Reshaping a minibinder against an enoyl-CoA hydratase

The binder covers a patch where a short strand of the target runs into a long helix, and reaches on to the helix beyond. The target is an enoyl-CoA hydratase from Actinomycetota, and the binder is a 78-residue miniprotein.

Target sequence: MADQAKFIEVFARRGLVPDGLGAWILPRLVGLQKAKELMFFAEDIPAEEALRIGLCNRVVPGDDLVAATTEWAERLAAGPTRSLMLTKWLVNRSLDVDRRTLEDNEAWAVELNSHTLDSREGLASFRERRDPIWRGF

Starting binder: GPTLEELREKLEKKGFFTPSDSGSDFDDDDVVFVIVWRDPDDDDDVYVAFIYIDDDGNVVVTFRNDDGDYDSFVFKRS

Modelled complex:
């Protein structure tokens, strides 16, 4: 018990696995068998292993954390952020709803996005074979 | 490895910092990307950067240290 709590506590304090819901969230991130292994044996996970099993997207050396984070944040911020918000919502819901419900949710998201200037820009830039200029609305 | 304060100083010099007293608390559902740095000399000295998009469409980065302390930075559209 206490050793399993230490493993989850280490990652929860760093925000990789939330407190109190480890048995729910961890299998969704790494799969049932790896989740059981991690919770039963309470081993620390090296950053490279966390990457391999899906707990994080990237591991960076030395002082590169700020540069890598800034690069990815700036790429997102320059993108069609309303569409990205809807995509994030759909992806997260896919873990909790059946396929038919998600298809309905997707139709709603497409309708909401169709009213944005960025959806028009996406179609126009593709048609014109140029890079899009996203405005975030 | 660098401390949270050292990271804050670097980013404040670049003009990217949200005051810590306003804190950025977010749901797991808001997270888009997770980037990890680990001190090679101390397995427990880990920094995690969470990137998410807030309700206003801003991209936010939250750095957390091994004690759960954090600072957040807002990346507005360029």
């Amino acid at each position: 018990m206490a050793d399993q709590a230490k493993f989850i506590e280490v990652f929860a304090r760093r925000g990789l696995v939330p407190d109190g819901l480890g048995a729910w969230i961890l299998p969704r991130l790494v799969g049932l068998q790896k989740a059981k292994e991690l919770m039963f044996f309470a081993e620390d996970i090296p950053a490279e292993e966390a990457l391999r099993i899906g707990l994080c997207n990237r591991v960076v050396p030395g002082d590169d954390l700020v540069a890598a984070t800034t690069e990815w944040a700036e790429r997102l911020a320059a993108g069609p952020t309303r569409s990205l918000m809807l995509t994030k919502w759909l992806v997260n819901r896919s873990l909790d709803v059946d396929r038919r419900t998600l298809e309905d949710n997707e139709a709603w998201a497409v309708e909401l996005n169709s009213h944005t200037l960025d959806s028009r820009e996406g179609l126009a830039s593709f048609r014109e074979r140029r890079d899009p200029i996203w405005r975030g609305f | 490895g660098p401390t949270l304060e050292e990271l804050r100083e670097k980013l404040e010099k670049k003009g990217f910092f949200t005051p810590s007293d306003s804190g950025s608390d977010f749901d797991d559902d808001d997270v888009v990307f997770v980037i990890v740095w680990r001190d090679p000399d101390d397995d427990d000295d880990v920094y995690v950067a969470f990137i998410y998009i807030d309700d206003d469409g801003n991209v936010v980065v939250t750095f957390r240290n091994d004690d759960g302390d954090y600072d957040s930075f807002v990346f507005k559209r360029s």

All structures and outcomes here are computed, so read every effect on binding as a prediction, not a measurement. Each candidate is made from the best design so far and compared with it. Edits always refer to binder residues.

1. What happens with V36E/V59F? V36 touches target C56 and forms backbone hydrogen bonds with target R58 and V60, while V59 rests against target A73, L76 and A77. The pair is predicted to be strongly deleterious and is dropped. The model cannot place this binder reliably. A charge beside the paired strands or a ring in a snug hydrophobic site could each be responsible.

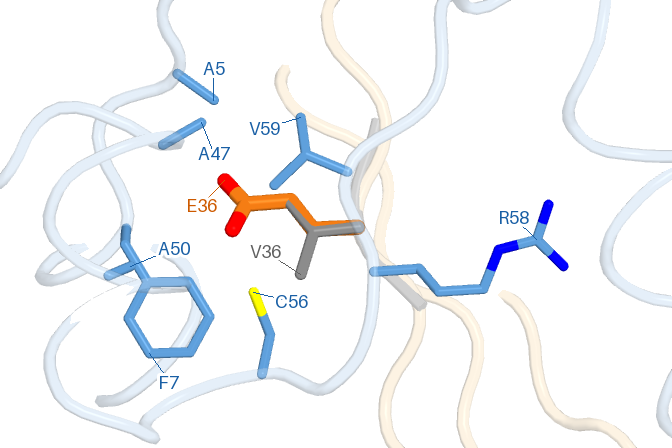
V36E near target C56, R58 and V59, with the old side chain in gray, the new one in orange and target residues in blue. Throughout, dashed lines are the polar contacts of just the one model drawn; the text goes by what most predictions agree on, which may be fewer bonds.

2. How does A49D/D55F/V59Y/K76Y fare? A49 touches target T69, V59 meets target A73, L76 and A77, D55 grazes target R82 and M85, and K76 has no lasting contact. By the model, this candidate is far less likely to bind, and it is discarded. Its position on the target is uncertain. Another ring at 59 suggests crowding, though burying aspartate at 49 could be just as costly.

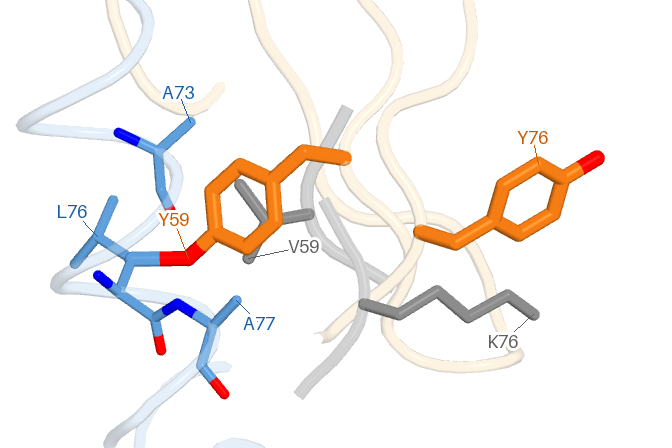
V59Y and K76Y, shown with target A73, L76 and A77.

3. What does L7V/Y47I do? L7, in the binder's first helix, only brushes target V66, and Y47 lies against target L65. The edits are predicted to be strongly beneficial, giving a new best design so far. V7 now sits against V66, and I47 keeps the L65 contact. Smaller, branched side chains may fit this hydrophobic spot more closely, but neither edit is tested alone.

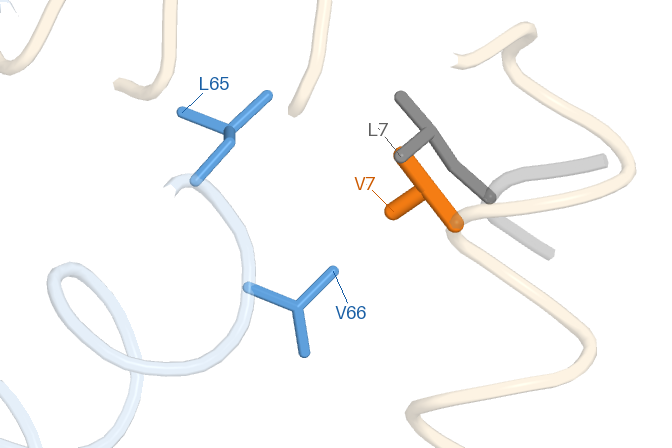
L7V beside target L65 and V66.

4. What about V7Y/V36L/I53Q/R77L? V7 touches target V66, and V36 pairs with the target strand. I53 meets target M85 and hydrogen-bonds through its backbone to target K88, while R77 bonds to the backbone of target A77 and W134. Binding is predicted to be far less likely, so the edits are dropped. Y7 and Q53 add hydrogen bonds and L36 keeps the pairing, but L77 loses touch with the target. That loss, or a polar group at 53, may outweigh the gains.

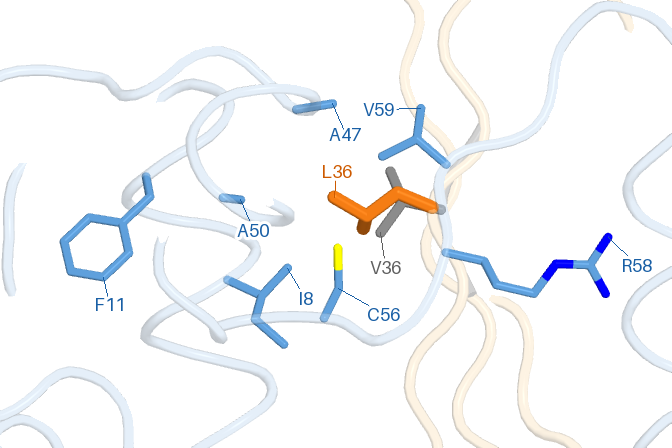
V36L among target A47, C56, R58 and V59.

5. Where does P2V/F33Y/D44N/I47T lead? On the target, P2 touches G62, F33 meets N57 and W72, D44 forms a salt bridge with R14 while lying near the target's own D44, and I47 contacts L65. The set is predicted to be deleterious and is not kept. Y33 adds target L76, but V2 loosens and N44 gives up the salt bridge. T47 still reaches L65, though a more polar side chain probably suits it less.

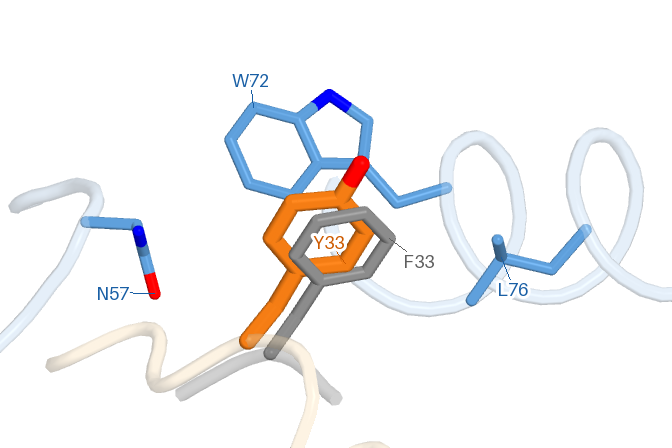
F33Y next to target N57, W72 and L76.

6. What comes of V31H/V61W/G68D/R77M? V31 skims target Q4, V61 touches target T69, G68 has no steady partner, and R77 bonds to the target backbone. The model makes this candidate less likely to bind, and it is set aside. W61 touches target A73 instead of T69, and binder A49 and I51 also lose T69, as if the large ring were prying the surfaces apart. M77 touches target A77 but lacks arginine's hydrogen bonds.

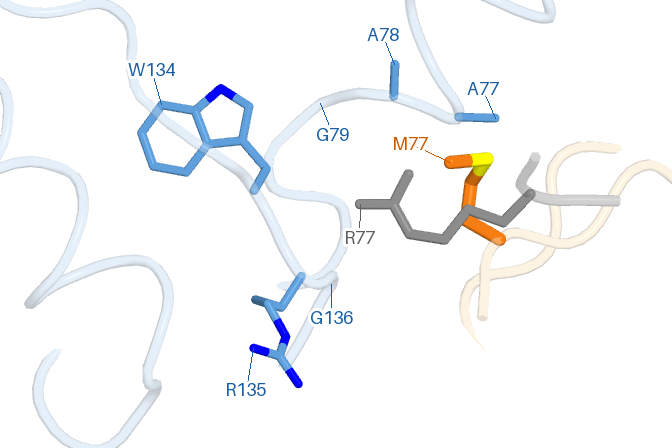
R77M with target A77, A78, W134 and R135.

7. How does the binder take D27Q/A49H? D27 makes no regular contact, and A49 faces target T69. The predicted effect is strongly deleterious, so neither edit stays. H49 reaches target L65 and V66 and hydrogen-bonds to T69, but the binder shifts, and its V7, K10 and L11 all leave V66. Histidine seems to act as a wedge, gaining contacts at the first helix's expense.

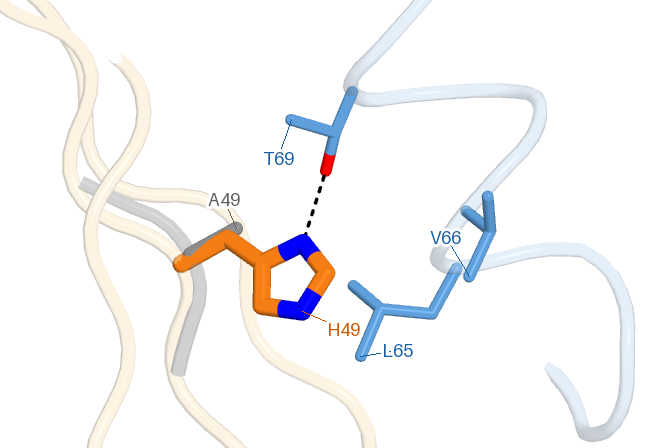
A49H beside target L65, V66 and T69.

8. What follows from L11H/F26M/I35K/V61I? L11 touches target V66, I35 lies against target R58, V60 and W72, V61 meets target T69, and F26 has no stable contact. This candidate is far less likely to bind, by the model, and is dropped. No dependable binding arrangement emerges. Lysine at a hydrophobic site near positively charged R58 is a plausible cause, as is the more polar histidine at 11.

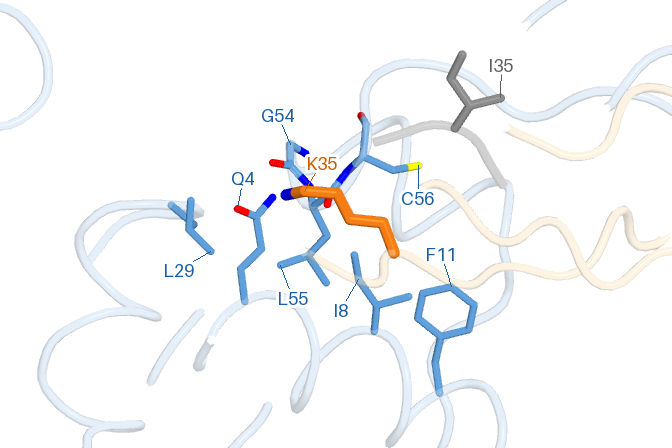
I35K laid onto the earlier design's pose, with target residues including I8, L55 and C56.

9. What is the effect of V31S/F75E? V31 grazes target Q4, and F75 covers target A73, E74 and A77. The pair is predicted to be deleterious and is left behind. S31 brushes target K88, while E75 hydrogen-bonds to the backbone of E74 but sits near its negative charge. Repulsion and the lost aromatic cover probably cost more than that bond returns.

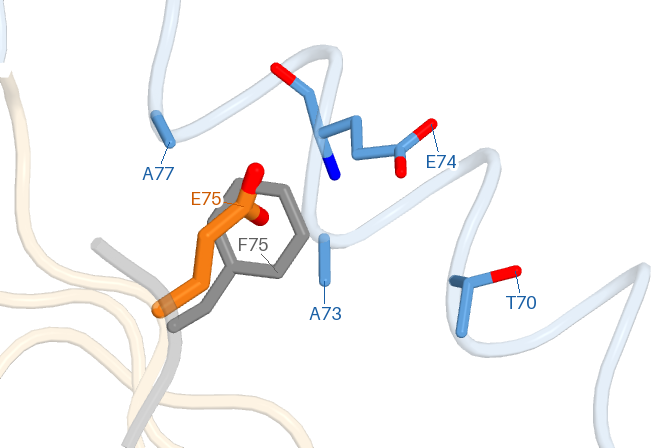
F75E with target T70, A73, E74 and A77.

10. How does D54T/V61N compare? D54 makes only glancing contact with target M85, and V61 rests on target T69. Binding becomes less likely in the model, so the edits are not kept. T54 stays peripheral, and N61 hydrogen-bonds to T69 while binder I51 loses its contact there. Despite its hydroxyl, this threonine seems better matched by a nonpolar partner.

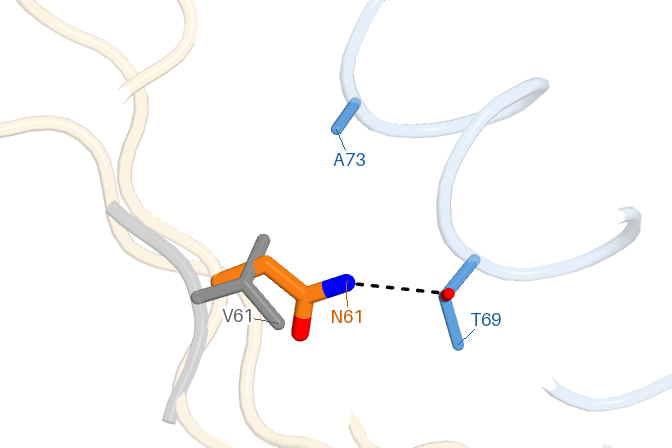
V61N near target T69 and A73.

11. What does the model make of I51P/F63Y? I51 touches target T69 and W72, and F63 touches target L65 and T69. The edits are predicted to be strongly deleterious and are discarded. The binder has no clear placement. Proline lacks the backbone NH that helps hold a sheet together, so it may distort the binder, and tyrosine's hydroxyl could add to the cost.

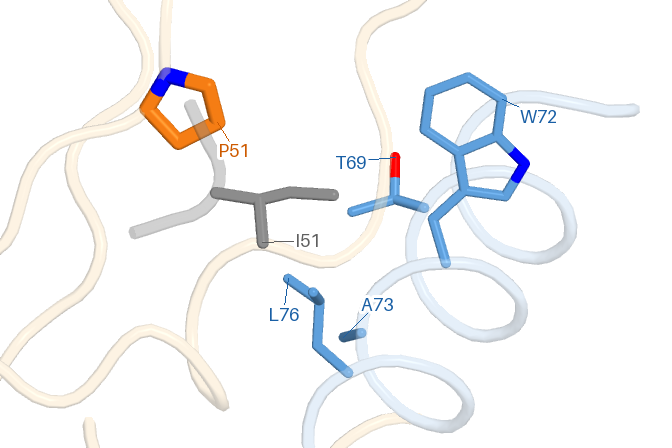
I51P laid onto the earlier design's pose, with target T69, W72, A73 and L76.

12. What happens with S24E/D29T/V34P/D56E? V34 touches target I8 and C56, and its backbone bonds to target N57 and R58. D29 contacts target N92, D56 skims target R82, and S24 has no steady partner. The model finds binding far less likely, and the set is dropped. T29 keeps a backbone bond to N92, but P34 loses the one to R58. Proline probably interrupts the pairing between binder and target strands.

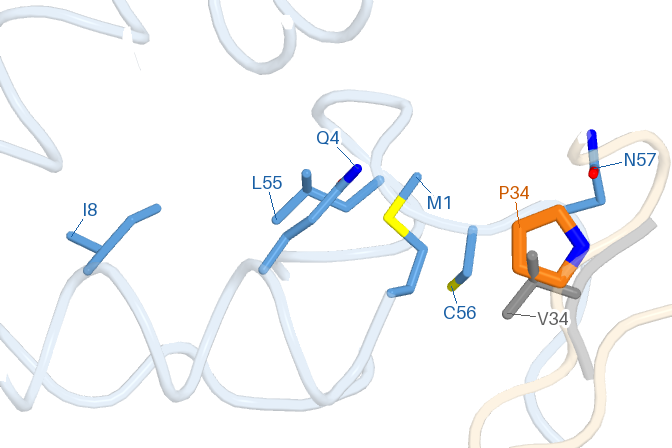
V34P beside target I8, L55, C56 and N57.

13. What about F50Y/R64I? F50 touches target A5, and R64 forms a salt bridge with target E9. The pair is predicted to be neutral and is not adopted. Neither new residue holds a contact, while binder F17 picks up target T70 and A73. The lost contacts may be dispensable, or the gains may offset them.

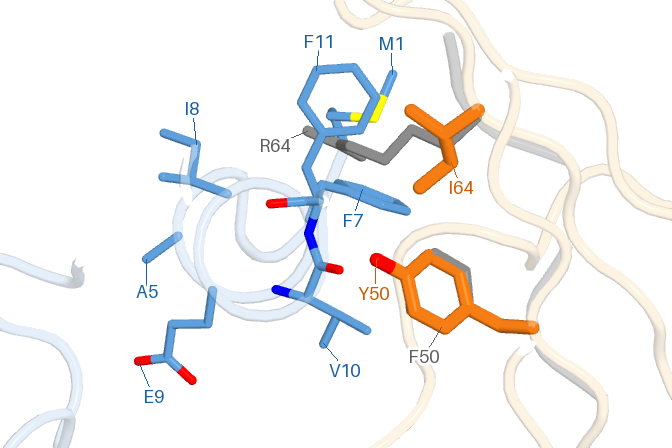
F50Y and R64I with target residues including A5 and E9.

14. How does D30T/D43E/I53T/V61E fare? D30 forms a salt bridge with target K88, I53 meets target M85 and K88, V61 touches target T69, and D43 has no lasting contact. A strongly deleterious effect is predicted, and the candidate is discarded. The model cannot settle on a complex. Losing a salt bridge while making two hydrophobic positions polar could explain this.

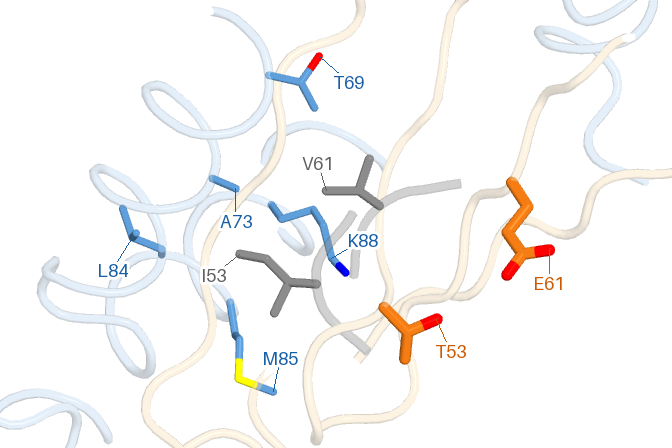
I53T and V61E laid onto the earlier design's pose, with target T69, A73, L84, M85 and K88.

15. What does W37E/G57D do? W37 lies across target P61, G62 and L65, and G57 just brushes target T81 and M85. The pair is predicted to be beneficial and becomes the best design so far. The binder shifts: E37 keeps only G62, and D57 meets T81 and forms a salt bridge with target R82. The new charge pair may help, as may the room left by tryptophan, but their shares cannot be separated.

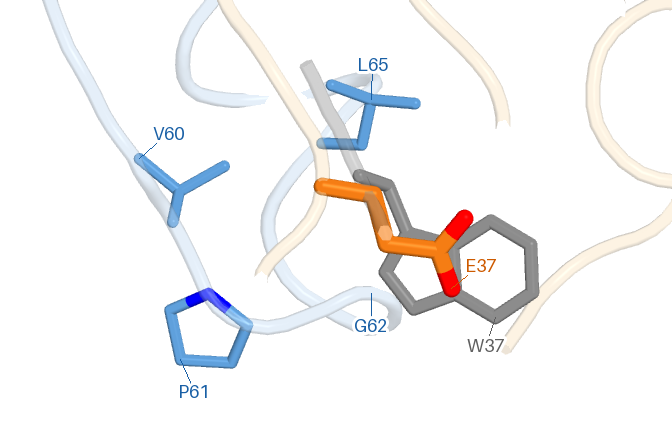
W37E near target V60, P61, G62 and L65.

16. Where does K10Q/D28I/V32D/I53L lead? K10 touches target V66, D28 has no regular partner, V32 rests against target K88, and I53 meets target L84, M85 and K88. By the model, this candidate is more likely to bind, and all four edits carry forward. In a shifted pose, Q10 keeps V66, I28 finds target I25, D32 forms a salt bridge with K88, and L53 extends to target L76 and T81. Wider hydrophobic contact and matched charges probably both contribute.

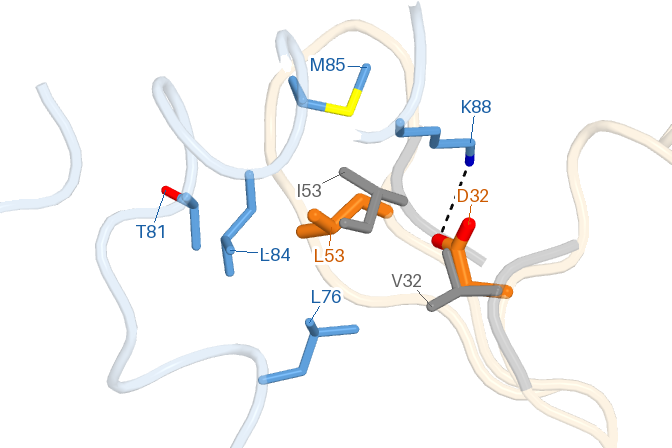
I53L and V32D with target L76, T81, L84, M85 and K88.

17. What comes of F17W/F33Y/R38F/D66S? F17 touches target T70 and A73, F33 meets target N57, W72 and L76, and R38 contacts target V59 and P61 with a backbone bond to target V60. D66 has no steady contact. The predicted effect is neutral, so the best design so far stands. W17 hydrogen-bonds to T70, Y33 trades L76 for target R58, and F38 turns to target A47 while keeping the backbone bond. These positions appear to accept other large side chains.

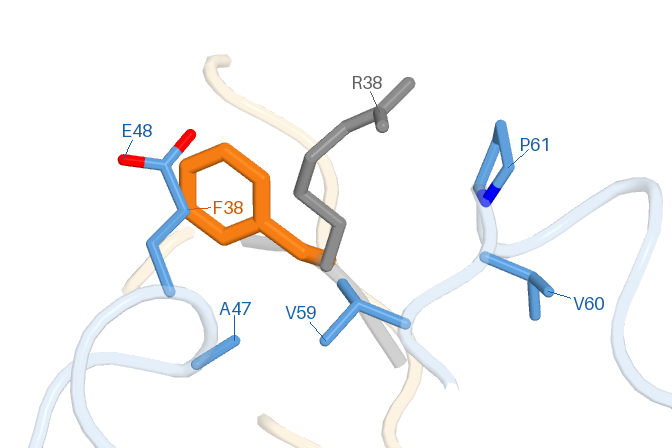
R38F with target A47, E48, V59, V60 and P61.

18. How does F16W/F50G/I51M/N65L compare? Of these four, only I51 has a steady contact, with target T69. The model rates binding about equally likely, and the edits are not kept. W16 reaches target T70 and A73, and M51 adds target W72 and A73, but the binder shifts and loses contacts at F17, I47 and D57. Gains and losses seem to cancel.

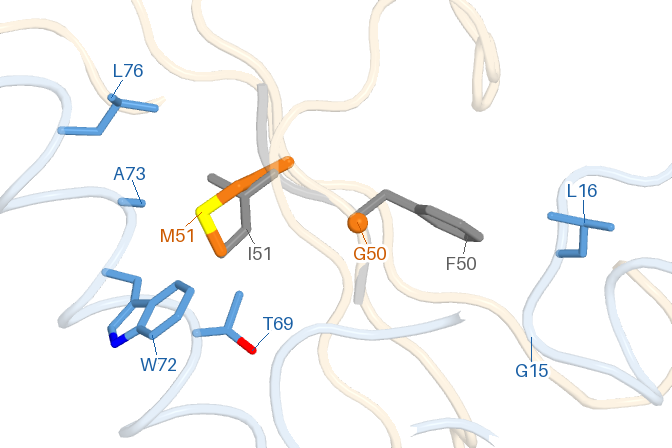
I51M and F50G with target G15, L16, T69, W72, A73 and L76.

19. What is the effect of L11Q/V34T? L11 touches target V66, and V34 meets target C56 while pairing with target N57 and R58. The edits are predicted to be deleterious and are dropped. The binder shifts, Q11 and Q10 both leave V66, and T34 loses the backbone bond to R58. Added polarity at either hydrophobic site may be the cause.

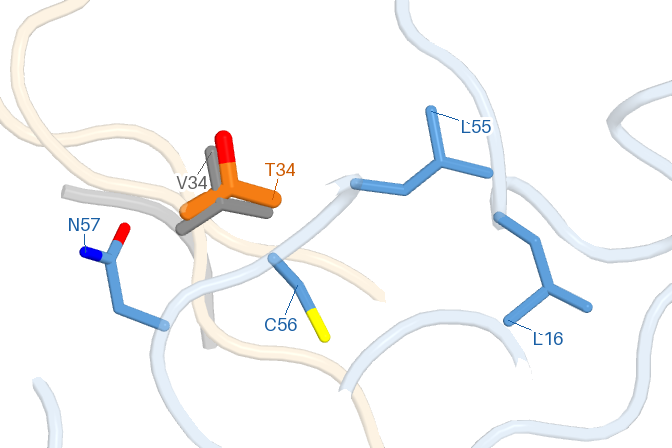
V34T beside target L16, L55, C56 and N57.

The best design overall is candidate 16, which carries L7V/K10Q/D28I/V32D/W37E/Y47I/I53L/G57D. By the model, it is far more likely to bind than the starting design, and its interface is predicted with confidence.

Final binder: GPTLEEVREQLEKKGFFTPSDSGSDFDIDDVDFVIVERDPDDDDDVIVAFIYLDDDDNVVVTFRNDDGDYDSFVFKRS

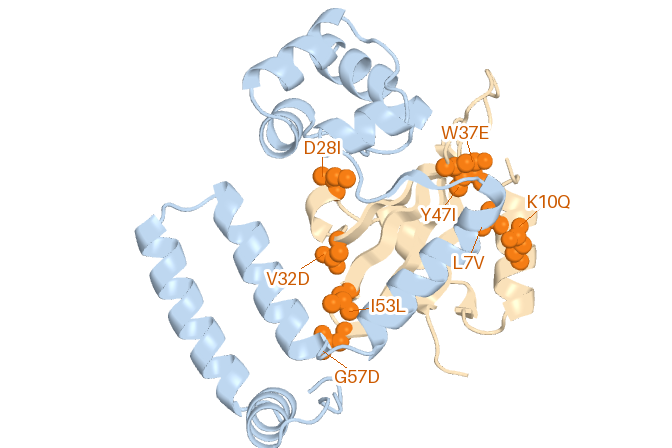
The final complex, with the target in pale blue, the binder in pale orange and side chains that differ from the start as orange spheres.

So what does this target want? Since edits come in groups, the lessons for single positions are inferences. The predictions favor a binder strand that pairs with target N57, R58 and V60 through the backbone of binder 34, 36 and 38. Valine suits 34 and 36, and isoleucine suits 35, while 38 tolerates another large side chain.

Along the target's long helix, the predictions favor closely fitted hydrophobic residues. Binder V7 and L11 meet target V66, and I47 and F63 meet target L65. A small A49, I51 or methionine there, and V61 surround target T69. Farther along, V59 fits target A73, L76 and A77, and L53 reaches target L76, L84 and M85.

At the edges, the model favors acidic residues at binder 32 and 57 opposite target K88 and R82, with F75 covering the helix and R77 bonding to its backbone. It disfavors proline at 34 or 51, rings at 49, 59 or 61, polar groups in the hydrophobic patch, and a negative charge beside target E74. An extra hydrogen bond is not predicted to pay when it displaces the packing around it.